# Fitting a nanobody to a Roadblock/LAMTOR2 domain

Let's begin with a tyrosine. It sits on a loop of our target, a Roadblock/LAMTOR2 domain-containing protein from Labilithrix, just after an aspartate and a glutamate. Beside that loop, helices offer a surface that mixes greasy and acidic side chains.

Here is the target: MQERRKQRSGSRDEALRLLLESVLRRSEASSIAVVDEYGLVVGGAGDEHELDILGAVAEPAASGPMSEACEQLTNGTDVLSRAVSTAHGTMFLAALGERVPRMHEAARGIERIFAMTG

And here is the starting nanobody: QVQLVESGGGLVQAGGSLRLSCAASGSIFSINYMGWYRQAPGKQRELVAVINSKGKTKYADSVEGRSTISSDNAKNTVYLQLSSLKPEDTAVYYCNALVWGADPERGAGNYWGQGTQVTVSS

Numbering runs sequentially along each chain, without an antibody scheme. Every structure and every effect on binding here is a computed prediction, not a measurement.

That tyrosine is target Y38, and the binder's CDR2 gathers around it with N52, K56 and K58. CDR1 reaches target G39, L40 and A56, while CDR3 lies against the helices. We compare each mutant with the reference, the best design so far.

## 1. Y33→W

In CDR1, binder Y33 rests on target G39 and L40. The mutant comes out far behind in the prediction. It has no reliable pose, so we can only suspect that the double ring is too bulky for this stretch of loop.

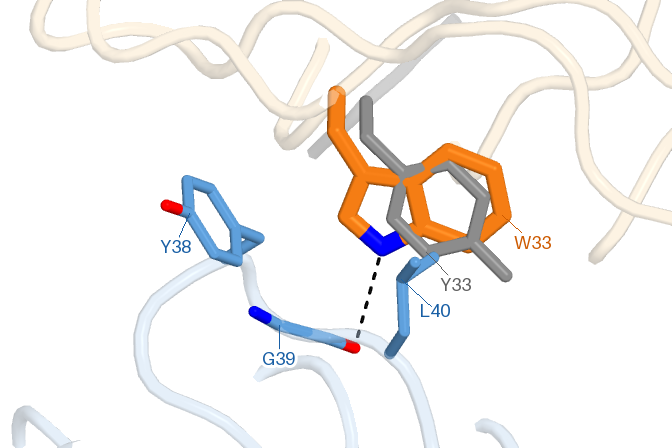
Y33→W beside target Y38, G39 and L40, with the old side chain gray, the new one orange and target residues blue. Only one of the repeated predictions is pictured each time, with dashes for its possible hydrogen bonds; the text counts only contacts that most of the models share.

## 2. W100→Y + R106→L

Now to CDR3, where W100 lies against target A56, C70 and L73, and R106 grazes target H49. Predicted affinity decreases, and the placement becomes uncertain. A hydroxyl may be unwelcome on that greasy patch, but either change could be responsible.

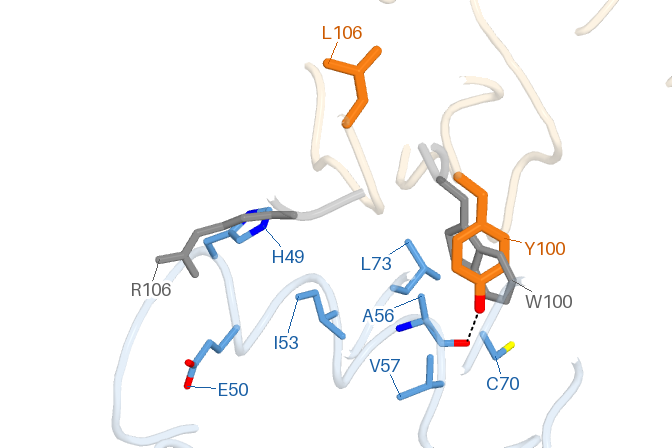
W100→Y + R106→L with target H49, I53, A56, C70 and L73.

## 3. A108→T

Binder A108 touches target I53 and L73, and its backbone hydrogen-bonds to target H49. Threonine is predicted to weaken binding. No dependable pose emerges, though a polar group plausibly suits those hydrocarbon neighbours poorly.

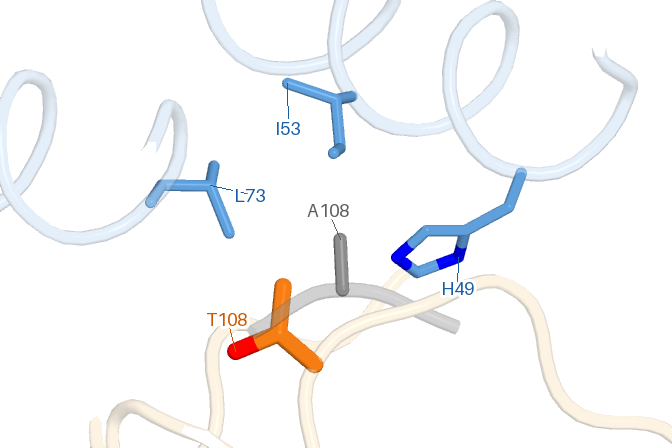
A108→T near target H49, I53 and L73.

## 4. Y33→F

Here we remove just the hydroxyl from the binder tyrosine that covers target G39 and L40. The change is predicted to be deleterious. The pose is uncertain, and the original contacts include no hydrogen bond that would explain the loss.

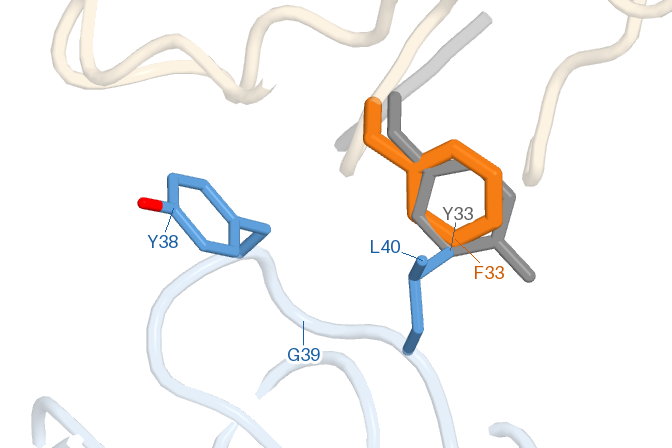
Y33→F beside target Y38, G39 and L40.

## 5. A108→I

We return to the binder alanine next to target H49, I53 and L73. Predicted affinity increases greatly, and this mutant becomes the reference.

The backbone hydrogen bond to H49 disappears, but isoleucine keeps I53 and L73 and also reaches target D52 and A56. It probably fills space that alanine leaves empty. Threonine is branched too, so the benefit seems to call for a larger, fully nonpolar side chain.

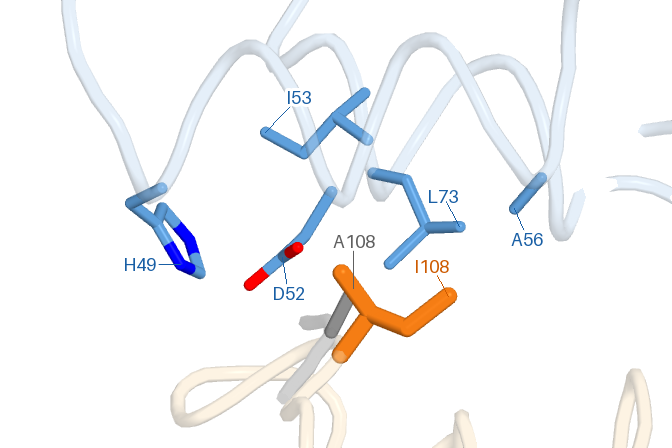
A108→I among target H49, D52, I53, A56 and L73.

## 6. Y33→R

This time the binder's ring over target G39 and L40 gives way to a long, charged chain. The mutant is predicted to bind much more weakly. Arginine keeps only L40, while binder N52 loses target Y38 and binder I108 loses target D52. A charge that fits poorly here may be shifting the whole nanobody.

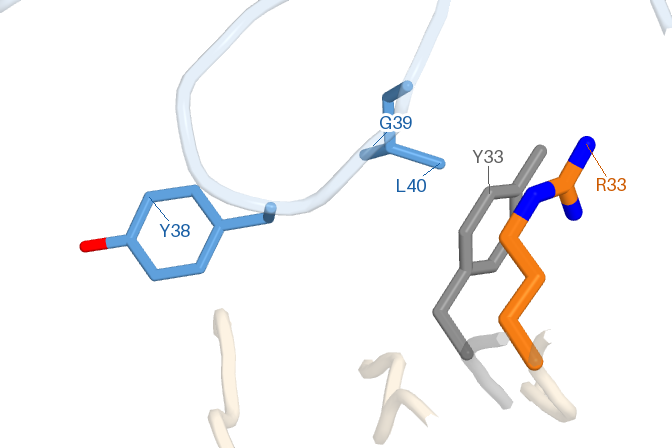
Y33→R with target Y38, G39 and L40.

## 7. Y33→F + L98→F

Binder Y33 meets target G39 and L40, and L98, in CDR3, leans on target D52. Together the changes are predicted to be strongly deleterious, leaving no trustworthy pose. Y33→F already fell behind on the starting design, so we cannot say what L98→F adds.

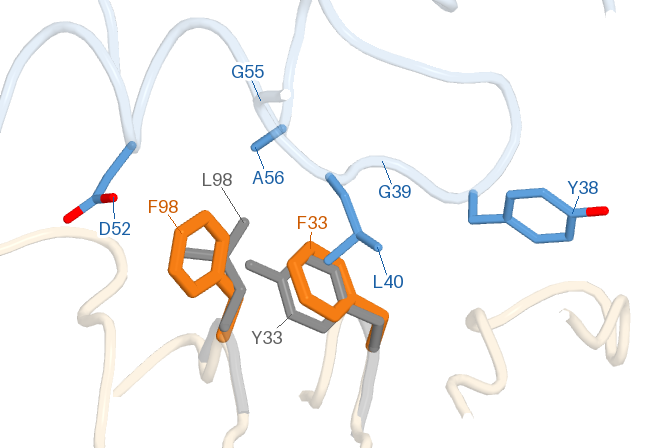
Y33→F + L98→F, overlaid on the earlier design's pose, with target G39, L40, D52 and A56.

## 8. N32→D

In CDR1, N32 sits against target A56. Aspartate has nearly the same shape, yet predicted affinity decreases sharply and the pose becomes unreliable. A reasonable guess is repulsion, since the target's helices carry the acids D52 and E59.

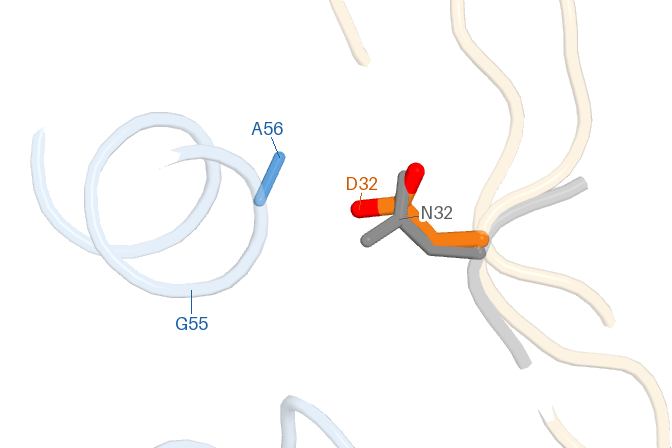
N32→D near target G55 and A56.

## 9. K58→R

Binder K58 forms a salt bridge with target D36 and lies along Y38. The arginine mutant comes out behind in the prediction. Both interactions survive, so the contacts don't explain why; even a swap that keeps the charge can cost something.

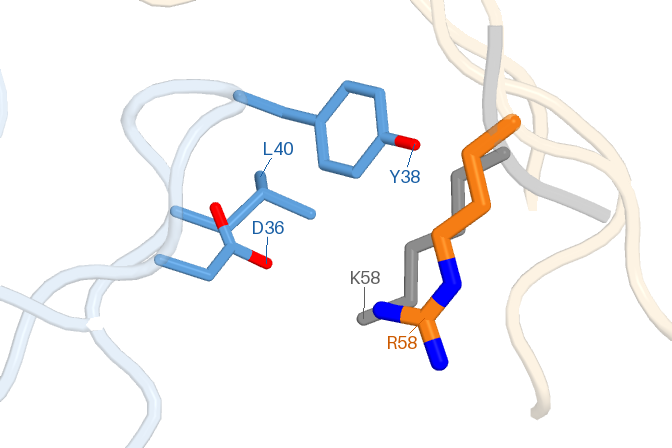
K58→R with target D36, Y38 and L40.

## 10. K58→V + W100→Y

We alter both ends of the interface: K58, paired with target D36 and Y38, and W100, now touching target A56, A69, C70 and L73. This is predicted to weaken binding greatly. There is no firm pose to inspect. Valine cannot make the salt bridge and tyrosine brings polarity to a greasy patch, so either could hurt.

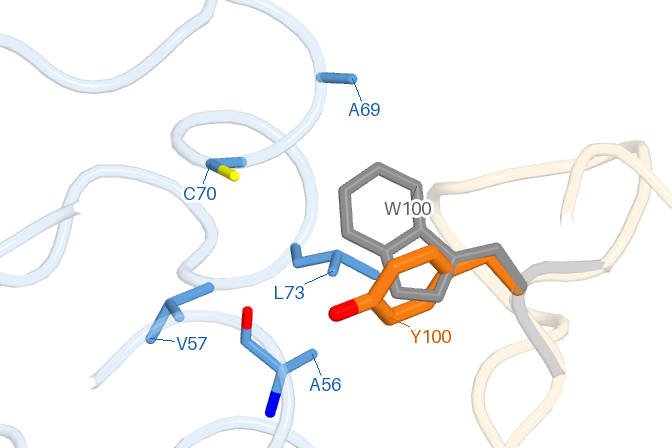
W100→Y from this pair, overlaid on the earlier design's pose, with target A56, A69, C70 and L73.

## 11. P104→T

In CDR3, P104 only brushes target Q72. The change is predicted to be neutral, and the reference stays. Threonine makes no lasting target contact, which suggests that this position contributes little to the interface.

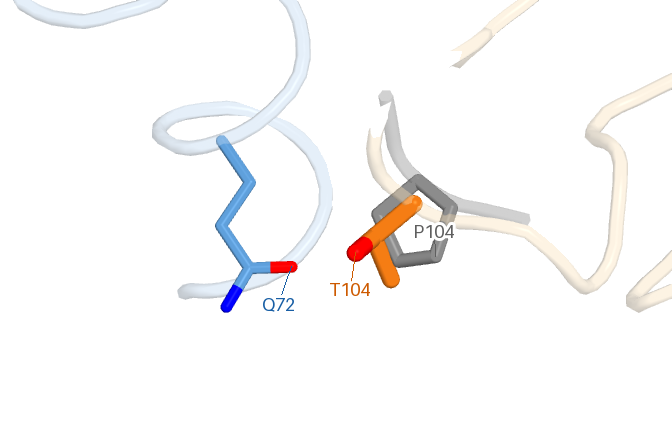
P104→T near target Q72.

## 12. N52→D + L98→F

Binder N52 touches target Y38, and binder L98 touches target D52. The pair falls far behind in the prediction, with no credible placement. The new aspartate may be repelled by the acidic loop, or the phenylalanine may crowd the helix; we cannot separate the two.

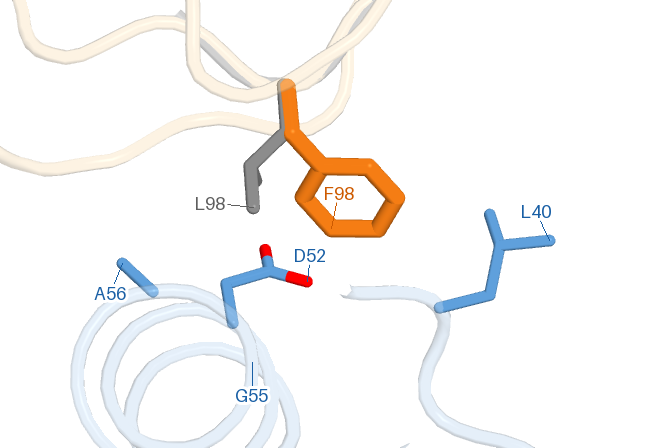
L98→F from this pair, overlaid on the earlier design's pose, with target L40, D52, G55 and A56.

## 13. T57→M + G101→L

In CDR2, T57 barely reaches target Y38, while G101 in CDR3 has no consistent target contact. The pair is predicted to strengthen binding, and we carry both changes forward.

Methionine still only skims Y38, and leucine finds no steady partner. Elsewhere, however, binder N110 now meets target D52. The effect may be indirect, through loop shape, and neither change can take the credit alone.

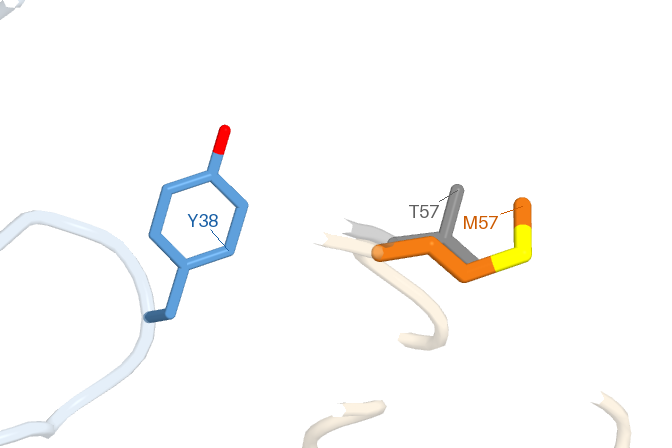
T57→M from this pair, beside target Y38.

## 14. Y33→V

Next, a small branched side chain replaces the binder ring on target G39 and L40. Predicted affinity is about unchanged, so we keep tyrosine. Valine gives up G39 but holds L40. Apparently a ring is not essential, at least in this reference, though that leaves the phenylalanine result unexplained.

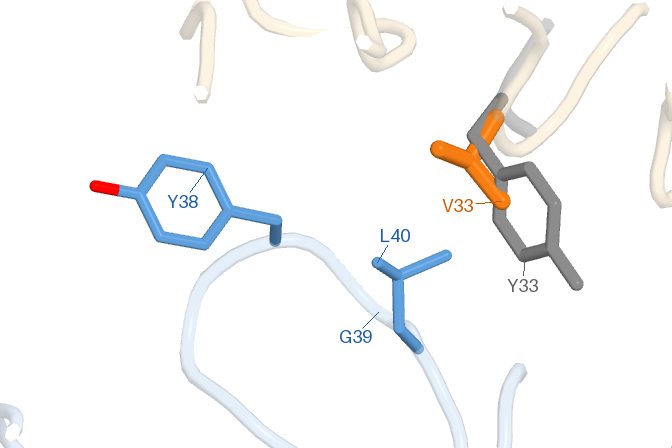
Y33→V with target Y38, G39 and L40.

## 15. W100→F

Binder W100 spans target A56, A69, C70 and L73. Phenylalanine is predicted to be beneficial, giving us a new reference. It touches the same residues, so perhaps a smaller, wholly nonpolar ring settles among them more comfortably. That would fit the tyrosine mutants falling behind, although each carried a second change.

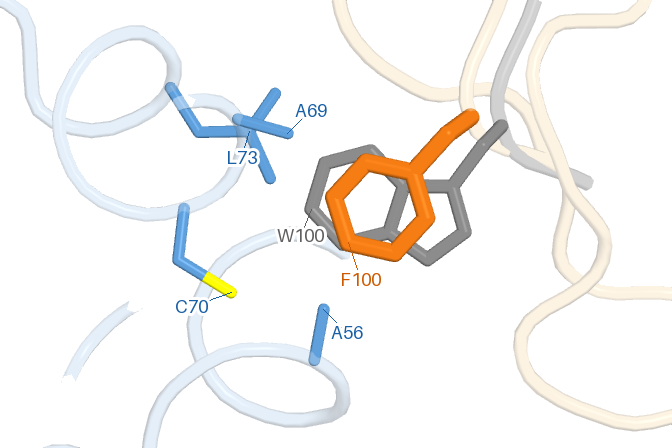
W100→F against target A56, A69, C70 and L73.

## 16. L98→K + I108→T

Both binder residues touch target D52, and I108 also contacts I53 and L73. Predicted affinity decreases steeply, and no convincing pose remains. Threonine at 108 already lost to alanine, making it a likely contributor. Whether lysine alone could pair with D52 remains open.

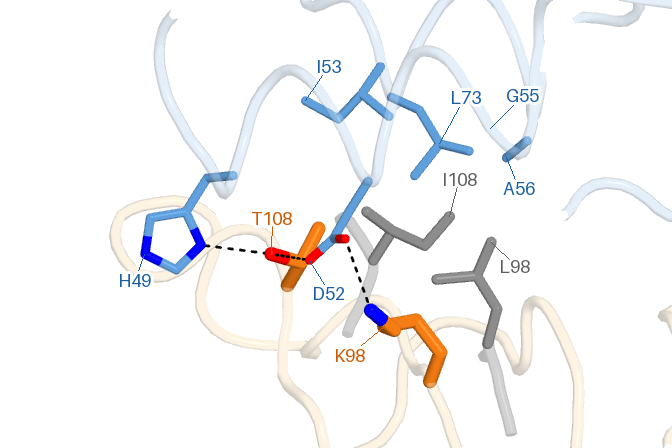
L98→K + I108→T with target D52, I53, A56 and L73.

## 17. N52→G + L98→Y

Binder N52 now hydrogen-bonds to the backbone of target Y38 as well as resting against that residue, and L98 still meets target D52. The changes are predicted to be highly deleterious. With the pose in doubt, we can only infer that losing the asparagine side chain, adding bulk at 98, or both, disturbs the fit.

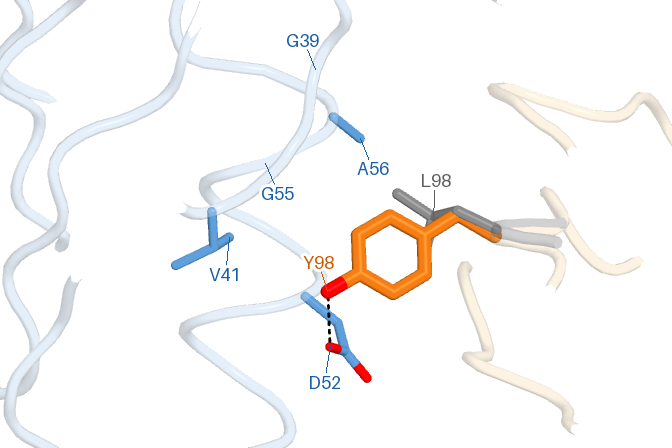
L98→Y from this pair, near target G39, D52, G55 and A56.

## 18. Y33→W

We revisit tryptophan on the current reference, where Y33 still covers target G39 and L40. It comes out far behind in the prediction again.

This time we can see a pose. Tryptophan keeps both neighbours and even hydrogen-bonds to the G39 backbone. But binder F100 loses target A69 and C70, and binder I108 loses target I53. The large ring seems to gain locally while prying CDR3 from the helices.

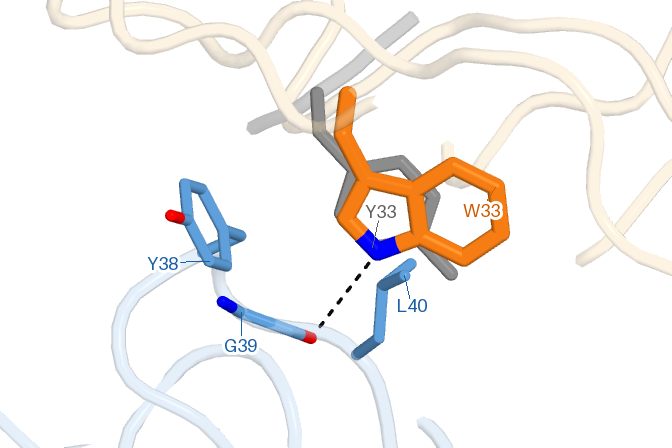
Y33→W on the current reference, with target Y38, G39 and L40.

## 19. N32→H + R106→Y

Binder N32 contacts target A56, and R106 just skirts target H49. The pair comes out level in the prediction, and the reference stands. Histidine keeps A56 and adds a hydrogen bond to the backbone of target G55, while tyrosine stays marginal at H49. An extra hydrogen bond need not bring a predicted gain, although the two changes could offset each other.

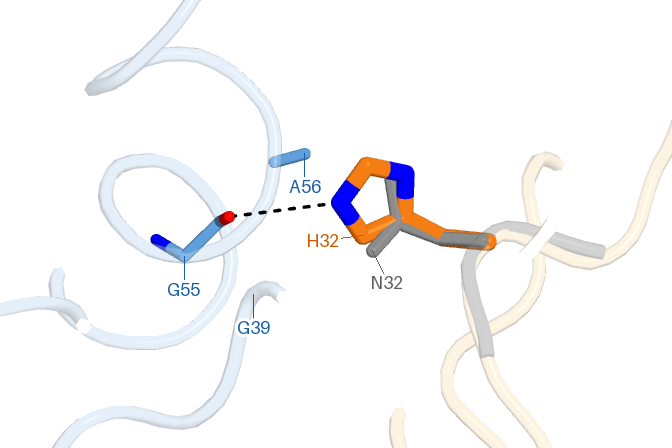
N32→H from this pair, with target G39, G55 and A56.

## What this target wants

The best design comes from mutant 15 and carries T57→M + W100→F + G101→L + A108→I. It has a confidently modelled interface and comes out far ahead of the start in the prediction.

Its sequence is: QVQLVESGGGLVQAGGSLRLSCAASGSIFSINYMGWYRQAPGKQRELVAVINSKGKMKYADSVEGRSTISSDNAKNTVYLQLSSLKPEDTAVYYCNALVFLADPERGIGNYWGQGTQVTVSS

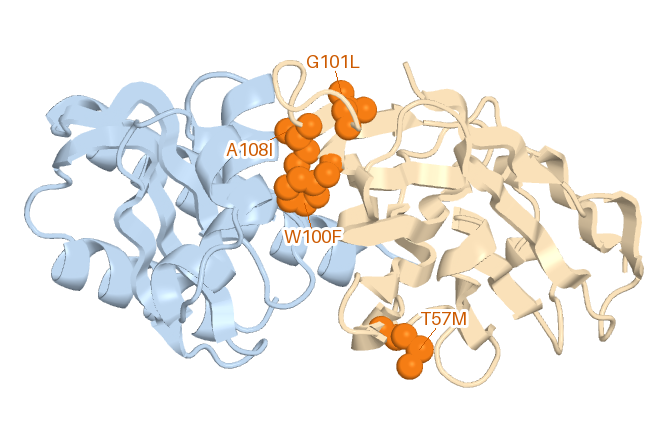
The final complex, with the target pale blue, the binder pale orange and side chains that differ from the start as orange spheres.

Against the helices, the predictions favor nonpolar side chains of the right size: isoleucine at binder 108 for target I53 and L73, and phenylalanine at 100 for target A56, A69, C70 and L73. Binder L98 and N110 meet target D52, the latter with a hydrogen bond. M57 and L101 are favored as a pair, with little direct contact.

Around target Y38, the modelled interface is polar and positively charged. Binder N52 hydrogen-bonds to its backbone, while K58, K56 and K54 pair with target D36, E37 and E59, respectively. At 58, lysine is preferred to arginine. Target L40 is covered by binder V50 and Y33, where valine also serves.

The predictions argue against tryptophan, arginine or phenylalanine at binder 33, aspartate at 32 and threonine at 108. Tyrosine at 100 and replacements of N52 or L98 also fare poorly, but appear only in pairs, so treat those warnings as tentative.